The surface covered by this antibody Fv is a largely helical patch of Moesin/ezrin/radixin homolog 1, where aliphatic and aromatic side chains lie alongside acidic residues and an arginine. All structures and binding changes described here come from computation, not measurement.

Target sequence: MPKAVNVRVTTIDAELEFAIQPNTTGKQLFDQVVKTIGLREIWFFGLQYTDTKSFSTWLKLNKKVMVQDVKKESPLQFKFRAKFYPEDVAEELIQDITLRLFYLQVLSVDTHDGWTIGKYLNFNCQQQ

Starting binder: VH: QVQLQESGPGLVKPSQTLSLTCSFSGFSLSTPFVGVGWIRQPSGKGLEWLAYITSNDKKYYNPSLKSRLTISKDTSKNQVSLKITSVTAADTAVYFCARIVVRVMDYWGQGTLVTVSS VL: DIQMTQSTSSLSASVGDRVTITCRASQRIGSSLAWYQQKPGKAVKLLIYYRAYLQSGVPSRFSGSGSGTDYTLTISSLQQEDFATYFCQQSRSNSFTFGQGTKLEIK

Predicted starting complex, target first:
Amino acid sequence: MPKAVNVRVTTIDAELEFAIQPNTTGKQLFDQVVKTIGLREIWFFGLQYTDTKSFSTWLKLNKKVMVQDVKKESPLQFKFRAKFYPEDVAEELIQDITLRLFYLQVLSVDTHDGWTIGKYLNFNCQQQ
Amino acid sequence: QVQLQESGPGLVKPSQTLSLTCSFSGFSLSTPFVGVGWIRQPSGKGLEWLAYITSNDKKYYNPSLKSRLTISKDTSKNQVSLKITSVTAADTAVYFCARIVVRVMDYWGQGTLVTVSS
Amino acid sequence: DIQMTQSTSSLSASVGDRVTITCRASQRIGSSLAWYQQKPGKAVKLLIYYRAYLQSGVPSRFSGSGSGTDYTLTISSLQQEDFATYFCQQSRSNSFTFGQGTKLEIK
């Protein structure tokens, strides 16, 4: 009876499809993505969507996906991207997949257009 | 298209300073985690990394040569320069520049020969 | 300072052979290992980055593997254009180092 919502999440080199429930949170969707790709170094990444005003926006993980202003389409579209960059990638990162995702994102056109030079330091301070 | 081209003096006398320039196109040093490095190869021998500089102006040098090396960039000209002081015959090599993206040297120039001789 | 050792300086092989080139690090480097191909008169070419990822445009007959300190580059079916010198390189430290190179020659 609950209506599932189809979601497509694109990483820089892969396309993932999920079904979520109307009450699924951003965190729950994010966790499904990182589990699927085997990513453990998760704190640099987020999910981007195009809002109804055509701006790229980061999905808030503490809110339900369906209450956020995601462009209505089927399936819903998200991009899995690095939101924050560490100062020294080689010293701070261990996993092959993490290094590859950073490498590919630096090379992609999406890096230049969708790159949010973030509040990396502010985010880290807030998370502590 | 990513392209890198080395230019240098060809011949340098011992004790002088060797100056090399890497001119590149198809990318910018304004992009985070992008850099340019220098590698050399003496005739018939292996590759020796010399230095690299990143978009945020961090510089890394081969420790065995560090006292003799200076790397710099000019982002507006898409150029990276390397200076090697007090050269000897041991500095005779083909010199390459390469783009470094998240510590991967993904594109290299063709190389330029520098000979140190009287 | 991390030393990279390619104990074999040259290999002879025939077209169609499976070829394995080895590289050993003096300490653990994890995934921070790349392989390069060098031919006379041509720019050095990246083949494999982060231990096992194939660079765009490199044929699928090339593969990389390894863990801890021991790494291999494998060519599954050697082609005429694969005769070259191959270098491994670590990027774990801020002082990049290369192996001595392995020259792959026609048998």
């Amino acid at each position: 009876m609950p209506k599932a919502v189809n979601v497509r999440v694109t990483t820089i080199d892969a396309e993932l499809e999920f079904a979520i429930q109307p009450n699924t949170t951003g965190k729950q969707l994010f966790d499904q993505v990182v589990k699927t790709i085997g990513l453990r170094e998760i704190w640099f990444f987020g999910l981007q969507y195009t809002d109804t005003k055509s701006f790229s926006t980061w999905l808030k993980l503490n809110k339900k996906v369906m209450v956020q202003d995601v462009k209505k389409e089927s399936p819903l579209q998200f991009k899995f991207r690095a939101k924050f960059y560490p100062e020294d990638v080689a010293e701070e990162l261990i996993q092959d997949i993490t290094l590859r995702l950073f490498y590919l994102q630096v090379l992609s056109v999406d890096t230049h257009d969708g790159w949010t030079i973030g509040k990396y330091l502010n985010f880290n301070c807030q998370q502590q | 298209q990513v392209q890198l081209q080395e230019s240098g003096p060809g011949l340098v006398k011992p004790s002088q300073t060797l100056s090399l320039t890497c001119s590149f196109s198809g990318f910018s040093l304004s992009t985070p985690f992008v850099g340019v490095g220098w590698i050399r190869q003496p005739s018939g021998k292996g590759l020796e990394w010399l230095a690299y500089i990143t978009s945020n102006d961090k510089k890394y040098y081969n420790p065995s040569l560090k006292s003799r090396l200076t790397i710099s960039k000019d982002t507006s000209k898409n150029q990276v320069s390397l200076k090697i002081t007090s050269v000897t015959a041991a500095d005779t090599a083909v010199y390459f520049c390469a783009r470094i993206v998240v510590r991967v040297m993904d594109y290299w120039g063709q190389g330029t020969l520098v000979t140190v001789s009287s | 300072d991390i030393q990279m050792t390619q104990s074999t300086s040259s290999l002879s092989a025939s077209v169609g052979d499976r070829v394995t080139i080895t590289c050993r690090a003096s300490q653990r480097i994890g995934s921070s290992l790349a392989w390069y191909q060098q031919k006379p008169g041509k720019a050095v070419k990246l083949l494999i980055y982060y231990r096992a990822y194939l660079q765009s445009g490199v044929p699928s007959r090339f593969s990389g593997s390894g863990s801890g300190t021991d790494y291999t580059l494998t060519i599954s079916s050697l082609q005429q254009e694969d005769f070259a010198t191959y270098f491994c390189q670590q990027s774990r430290s801020n002082s990049f180092t290369f192996g001595q190179g392995t020259k792959l020659e026609i048998k």

Binder residues carry H: for the heavy chain or L: for the light chain, and target residues have no prefix. Numbering runs sequentially along each chain and follows no antibody scheme. Each variant is built on and compared with the template, the best design so far.

H:Val101Phe changes a CDR-H3 valine that rests against Tyr103, Val106 and Leu107 on a target helix. With this mutation, the binder is predicted to bind less tightly. No reliable pose emerges, but a phenyl ring may be too bulky for the space.

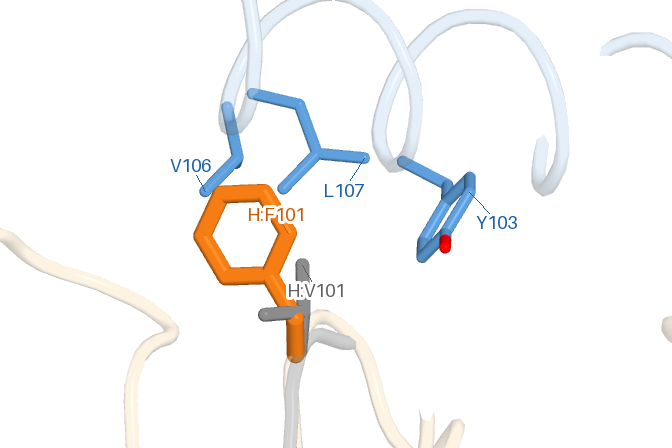
H:Val101Phe is laid onto the template's pose near Tyr103, Val106 and Leu107, with the old side chain gray, the new one orange and target residues blue. Here and below, any dashes link polar atoms that lie close in one sampled model; some don't hold up in repeat predictions, and the text doesn't count them.

H:Val101Met replaces the same valine, facing the same three residues, with a flexible chain. For this variant, the computed affinity declines. Its pose is also uncertain. Since methionine is nonpolar too, shape probably matters here as well as hydrophobicity.

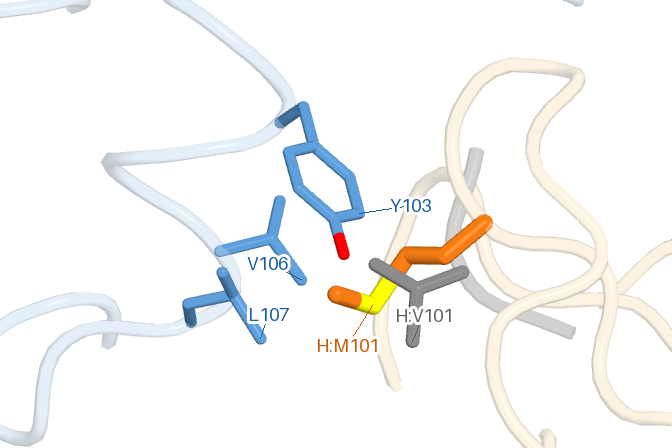
H:Val101Met is shown with Tyr103, Val106 and Leu107.

H:Thr31Asn + L:Ser31Asn alters a CDR-H1 threonine that grazes Val106 and His112, and a CDR-L1 serine that hydrogen-bonds to Asp96. Modelling the pair suggests poorer binding. Without a dependable structure, this variant alone cannot show which mutation is responsible.

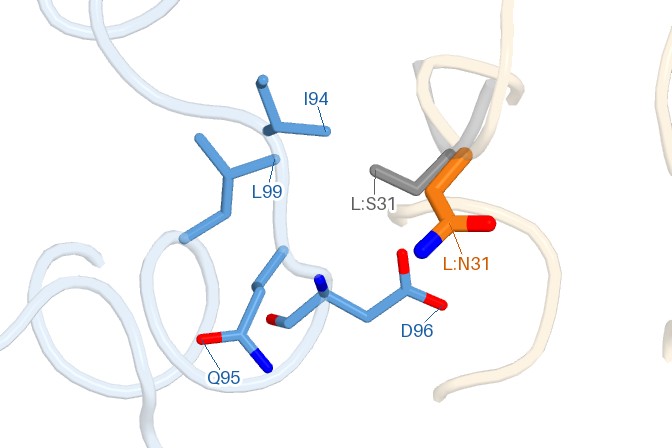
L:Ser31Asn is laid onto the template's pose beside Ile94, Gln95, Asp96 and Leu99.

L:Tyr50Arg puts a positive charge in place of a CDR-L2 ring lying against Leu99, Arg100 and Tyr103. The binder is predicted to hold the target less tightly. The new contacts are unresolved, though arginine plausibly sacrifices nonpolar packing and is repelled by Arg100.

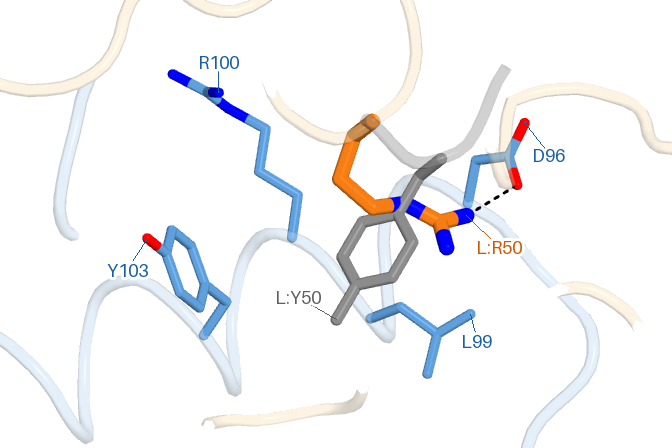
L:Tyr50Arg is shown with Asp96, Leu99, Arg100 and Tyr103.

L:Arg92Gly removes a CDR-L3 arginine that hydrogen-bonds to the backbone of Ala90. The predicted affinity holds steady. The variant cannot be placed with confidence, but the result implies that this arginine adds little on balance.

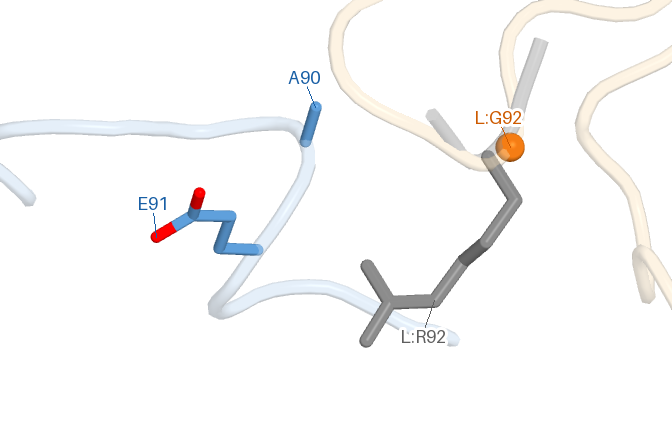
L:Arg92Gly appears beside Ala90 and Glu91.

L:Arg51His + L:Arg92Gly repeats that truncation and also replaces a CDR-L2 arginine that forms a salt bridge with Asp96. The calculation suggests essentially unchanged binding, so the starting design remains the template. There is no trustworthy pose to show whether histidine compensates, but neither arginine seems indispensable.

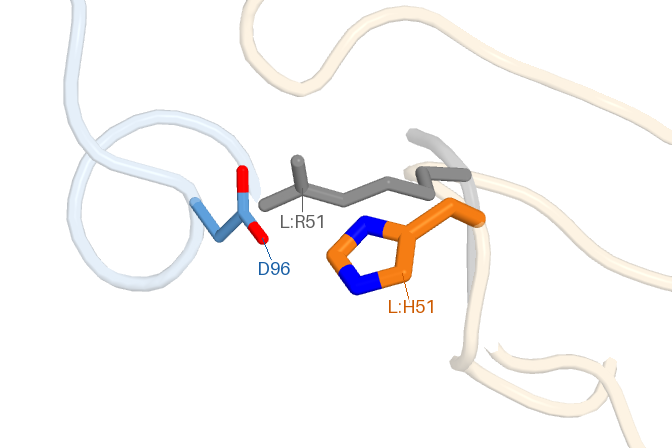
L:Arg51His is shown with Asp96.

L:Ala52Arg lengthens a CDR-L2 residue that has no consistent contact with the target. With it, the binder is predicted to bind more tightly, and this variant becomes the template. The arginine lies against Asp96 and forms a salt bridge with it, while L:Ser31 shifts its hydrogen bond from Asp96 to the Ile94 backbone. The likely benefit is a complementary charge on a side chain long enough to reach the acid.

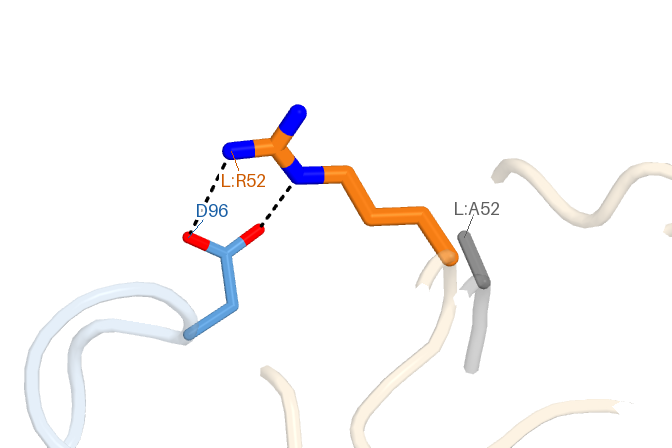
L:Ala52Arg is shown with Asp96.

H:Val101Ile + L:Tyr50Ile changes both the valine on Tyr103, Val106 and Leu107 and the tyrosine on Leu99, Arg100 and Tyr103. The computed affinity stays about level, and neither mutation is kept. H:Ile101 retains the valine's partners, while L:Ile50 keeps Leu99 and Arg100 and trades Tyr103 for Asp96. Several contacts elsewhere also rearrange. In this pairing at least, an aliphatic side chain seems able to stand in for the ring.

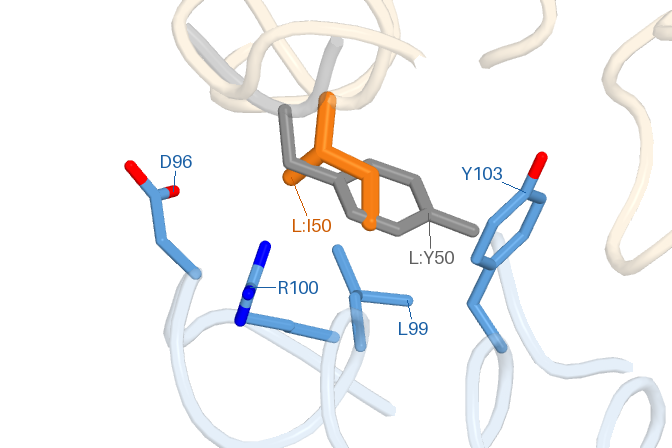
L:Tyr50Ile appears among Asp96, Leu99, Arg100 and Tyr103.

H:Thr31Asn, now on its own, replaces the threonine that brushes Val106 and His112. Modelling suggests much the same binding, and the template stays. The asparagine only skims Val106. This points to L:Ser31Asn as the cause of the earlier pair's decline, although the template has since changed.

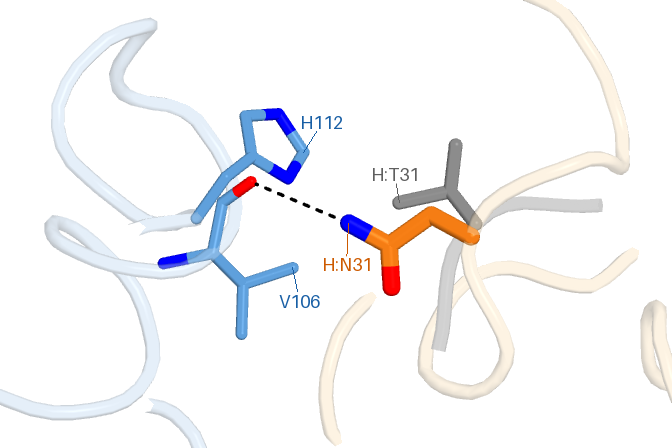
H:Thr31Asn is shown with Val106 and His112.

H:Val101Ile alone adds one carbon to the valine facing Tyr103, Val106 and Leu107. The binder is expected to bind about as tightly, so valine stays. Isoleucine meets the same residues, and L:Gln55 gains a hydrogen bond to Tyr103. Like valine, isoleucine branches at the beta carbon, which may explain why it is tolerated where methionine and phenylalanine are not.

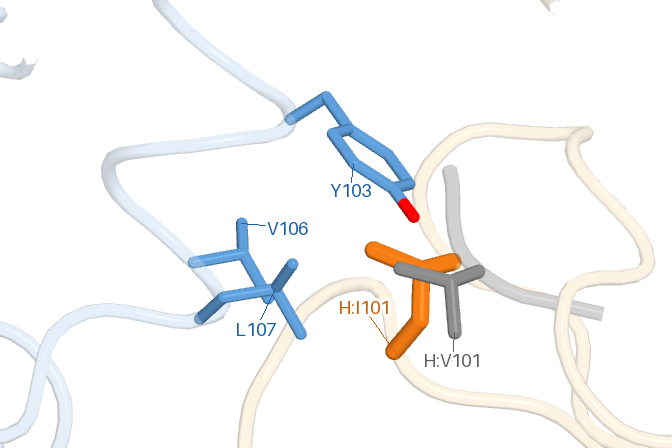
H:Val101Ile is shown with Tyr103, Val106 and Leu107.

H:Phe33Leu exchanges a CDR-H1 ring touching Tyr85, Val89 and Val106 for a smaller, branched side chain. The predicted affinity improves, and the mutation joins L:Ala52Arg in the template. Leucine keeps Tyr85 and Val106, gives up Val89 and reaches Pro86 and Phe102. It may fit this hydrophobic spot better than a flat ring does, though contacts also shift elsewhere, with H:Pro32 meeting Tyr85 and L:Ser31 losing its bond to Ile94.

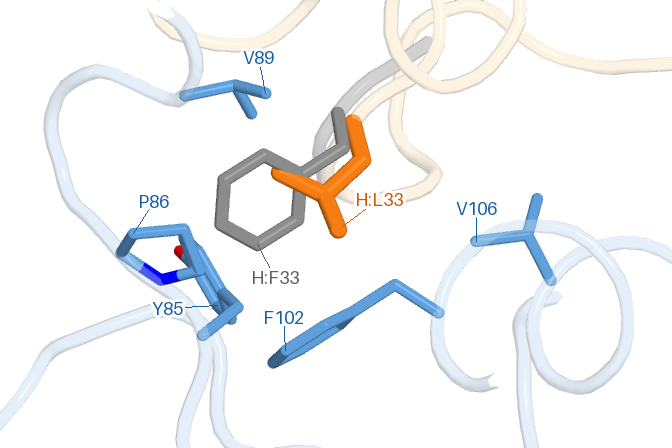
H:Phe33Leu is shown with Tyr85, Pro86, Val89, Phe102 and Val106, the old binder laid onto the new pose.

H:Thr31Val + L:Ser32Tyr changes the threonine, which now rests on Ile117, and a CDR-L1 serine with no stable target contact. The calculation suggests far better binding, and both mutations enter the template. H:Val31 stays on Ile117. L:Tyr32 nestles against Val89, Ala90 and Leu99 and hydrogen-bonds to the backbones of Val89 and Leu93. Nearby, L:Ser31 regains its bond to Ile94, and L:Arg92 forms a salt bridge with Glu91. A ring that buries nonpolar surface while its hydroxyl engages the backbone is an attractive explanation, but neither mutation is tested alone, so the gain belongs to the pair.

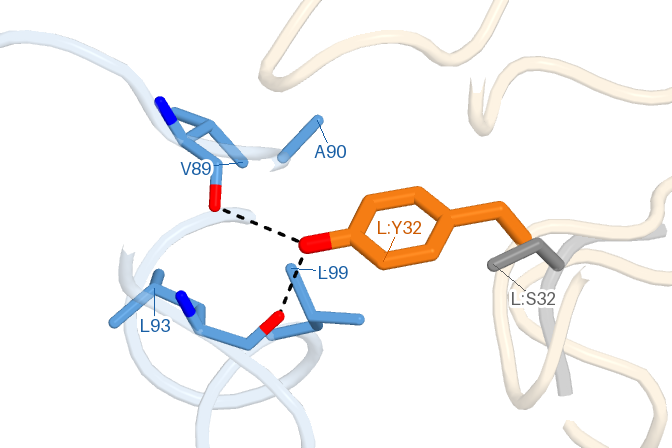
L:Ser32Tyr appears with Val89, Ala90, Leu93 and Leu99.

L:Tyr50Arg returns on this template, where the tyrosine still covers Leu99, Arg100 and Tyr103. The binder is predicted to bind far less tightly, and tyrosine is retained. Of those partners, arginine keeps only Leu99, and L:Tyr32 loses its packing on Val89 and its bond to Leu93. Salt bridges appear from H:Lys58 to Glu87 and from H:Arg103 to Asp88, but they seem unable to offset the lost packing and a like charge near Arg100.

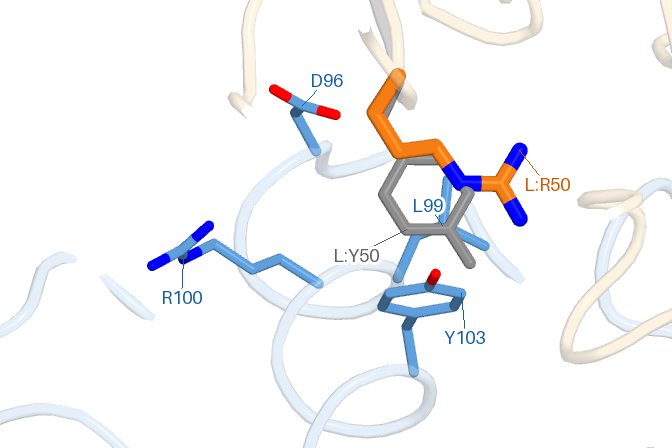
L:Tyr50Arg is drawn with Asp96, Leu99, Arg100 and Tyr103.

H:Pro32Val replaces a CDR-H1 proline that leans on Ile117. The modelled affinity is about the same, and proline stays. Valine contacts Tyr85 instead, perhaps exchanging one small nonpolar contact for another of similar worth.

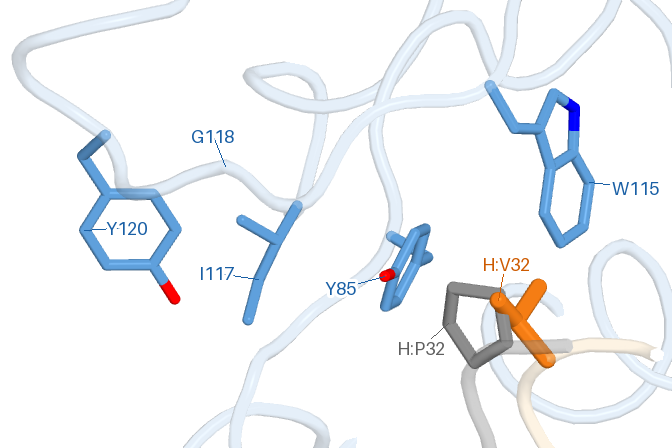
H:Pro32Val is shown with Tyr85, Trp115, Ile117, Gly118 and Tyr120.

H:Val34Ile enlarges a CDR-H1 residue that only just reaches Val106. Modelling suggests no real change in binding, so the template stands. Isoleucine makes no lasting target contact, consistent with a position at the margin of the interface.

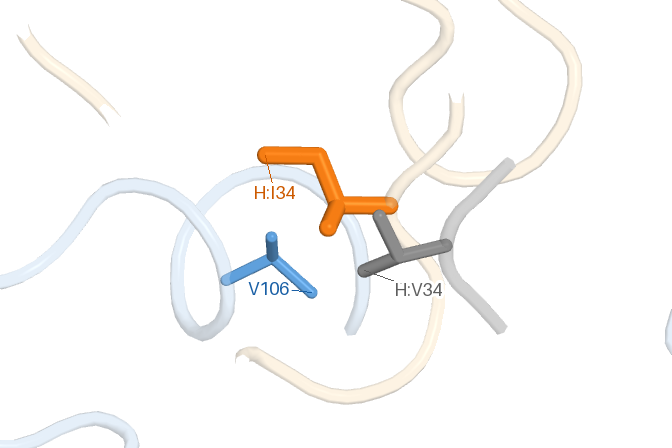
H:Val34Ile appears with Val106.

H:Val101Tyr puts a phenol ring where valine meets Tyr103, Val106 and Leu107. With it, the binder is predicted to bind less tightly, and the mutation is dropped. Tyrosine touches the same residues, and H:Asp106 gains a hydrogen bond to Tyr103, so the contacts do not explain the decline. Crowding would fit the earlier results with phenylalanine and methionine.

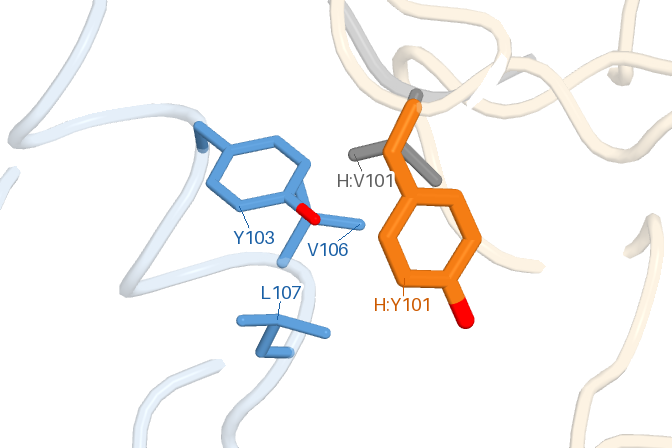
H:Val101Tyr is shown with Tyr103, Val106 and Leu107.

The best design overall carries H:Thr31Val + H:Phe33Leu + L:Ser32Tyr + L:Ala52Arg. It is predicted to bind far better than the starting design, and its interface is modelled with confidence.

Final binder: VH: QVQLQESGPGLVKPSQTLSLTCSFSGFSLSVPLVGVGWIRQPSGKGLEWLAYITSNDKKYYNPSLKSRLTISKDTSKNQVSLKITSVTAADTAVYFCARIVVRVMDYWGQGTLVTVSS VL: DIQMTQSTSSLSASVGDRVTITCRASQRIGSYLAWYQQKPGKAVKLLIYYRRYLQSGVPSRFSGSGSGTDYTLTISSLQQEDFATYFCQQSRSNSFTFGQGTKLEIK

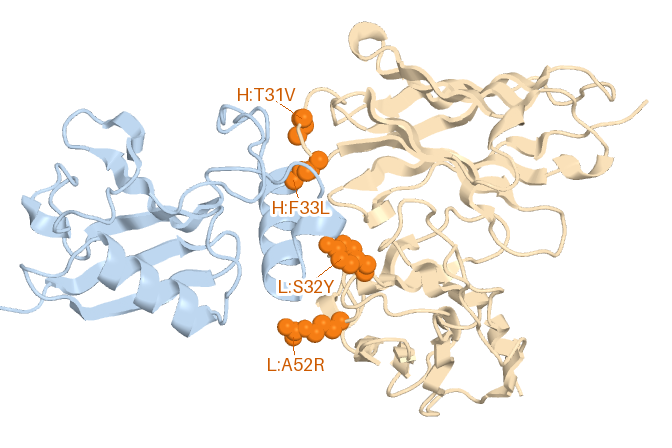
The final complex shows the target in pale blue and the binder in pale orange, with side chains that differ from the start as orange spheres.

Against this target, the predictions favor compact aliphatic side chains on the hydrophobic patch: valine or isoleucine at H:101 against Tyr103, Val106 and Leu107, and leucine at H:33 against Tyr85 and Val106. In the light chain, they favor arginine at L:52 to pair with Asp96, and an uncharged side chain at L:50 to cover Leu99 and Arg100, either tyrosine or, alongside H:Ile101, isoleucine. The largest predicted gain comes from tyrosine at L:32, reaching Val89 and Leu93, together with valine at H:31 on Ile117.

The substitutions tried at H:32, H:34, L:51 and L:92 make little difference. The predictions argue against long or aromatic side chains at H:101, arginine at L:50 and, less certainly, asparagine at L:31.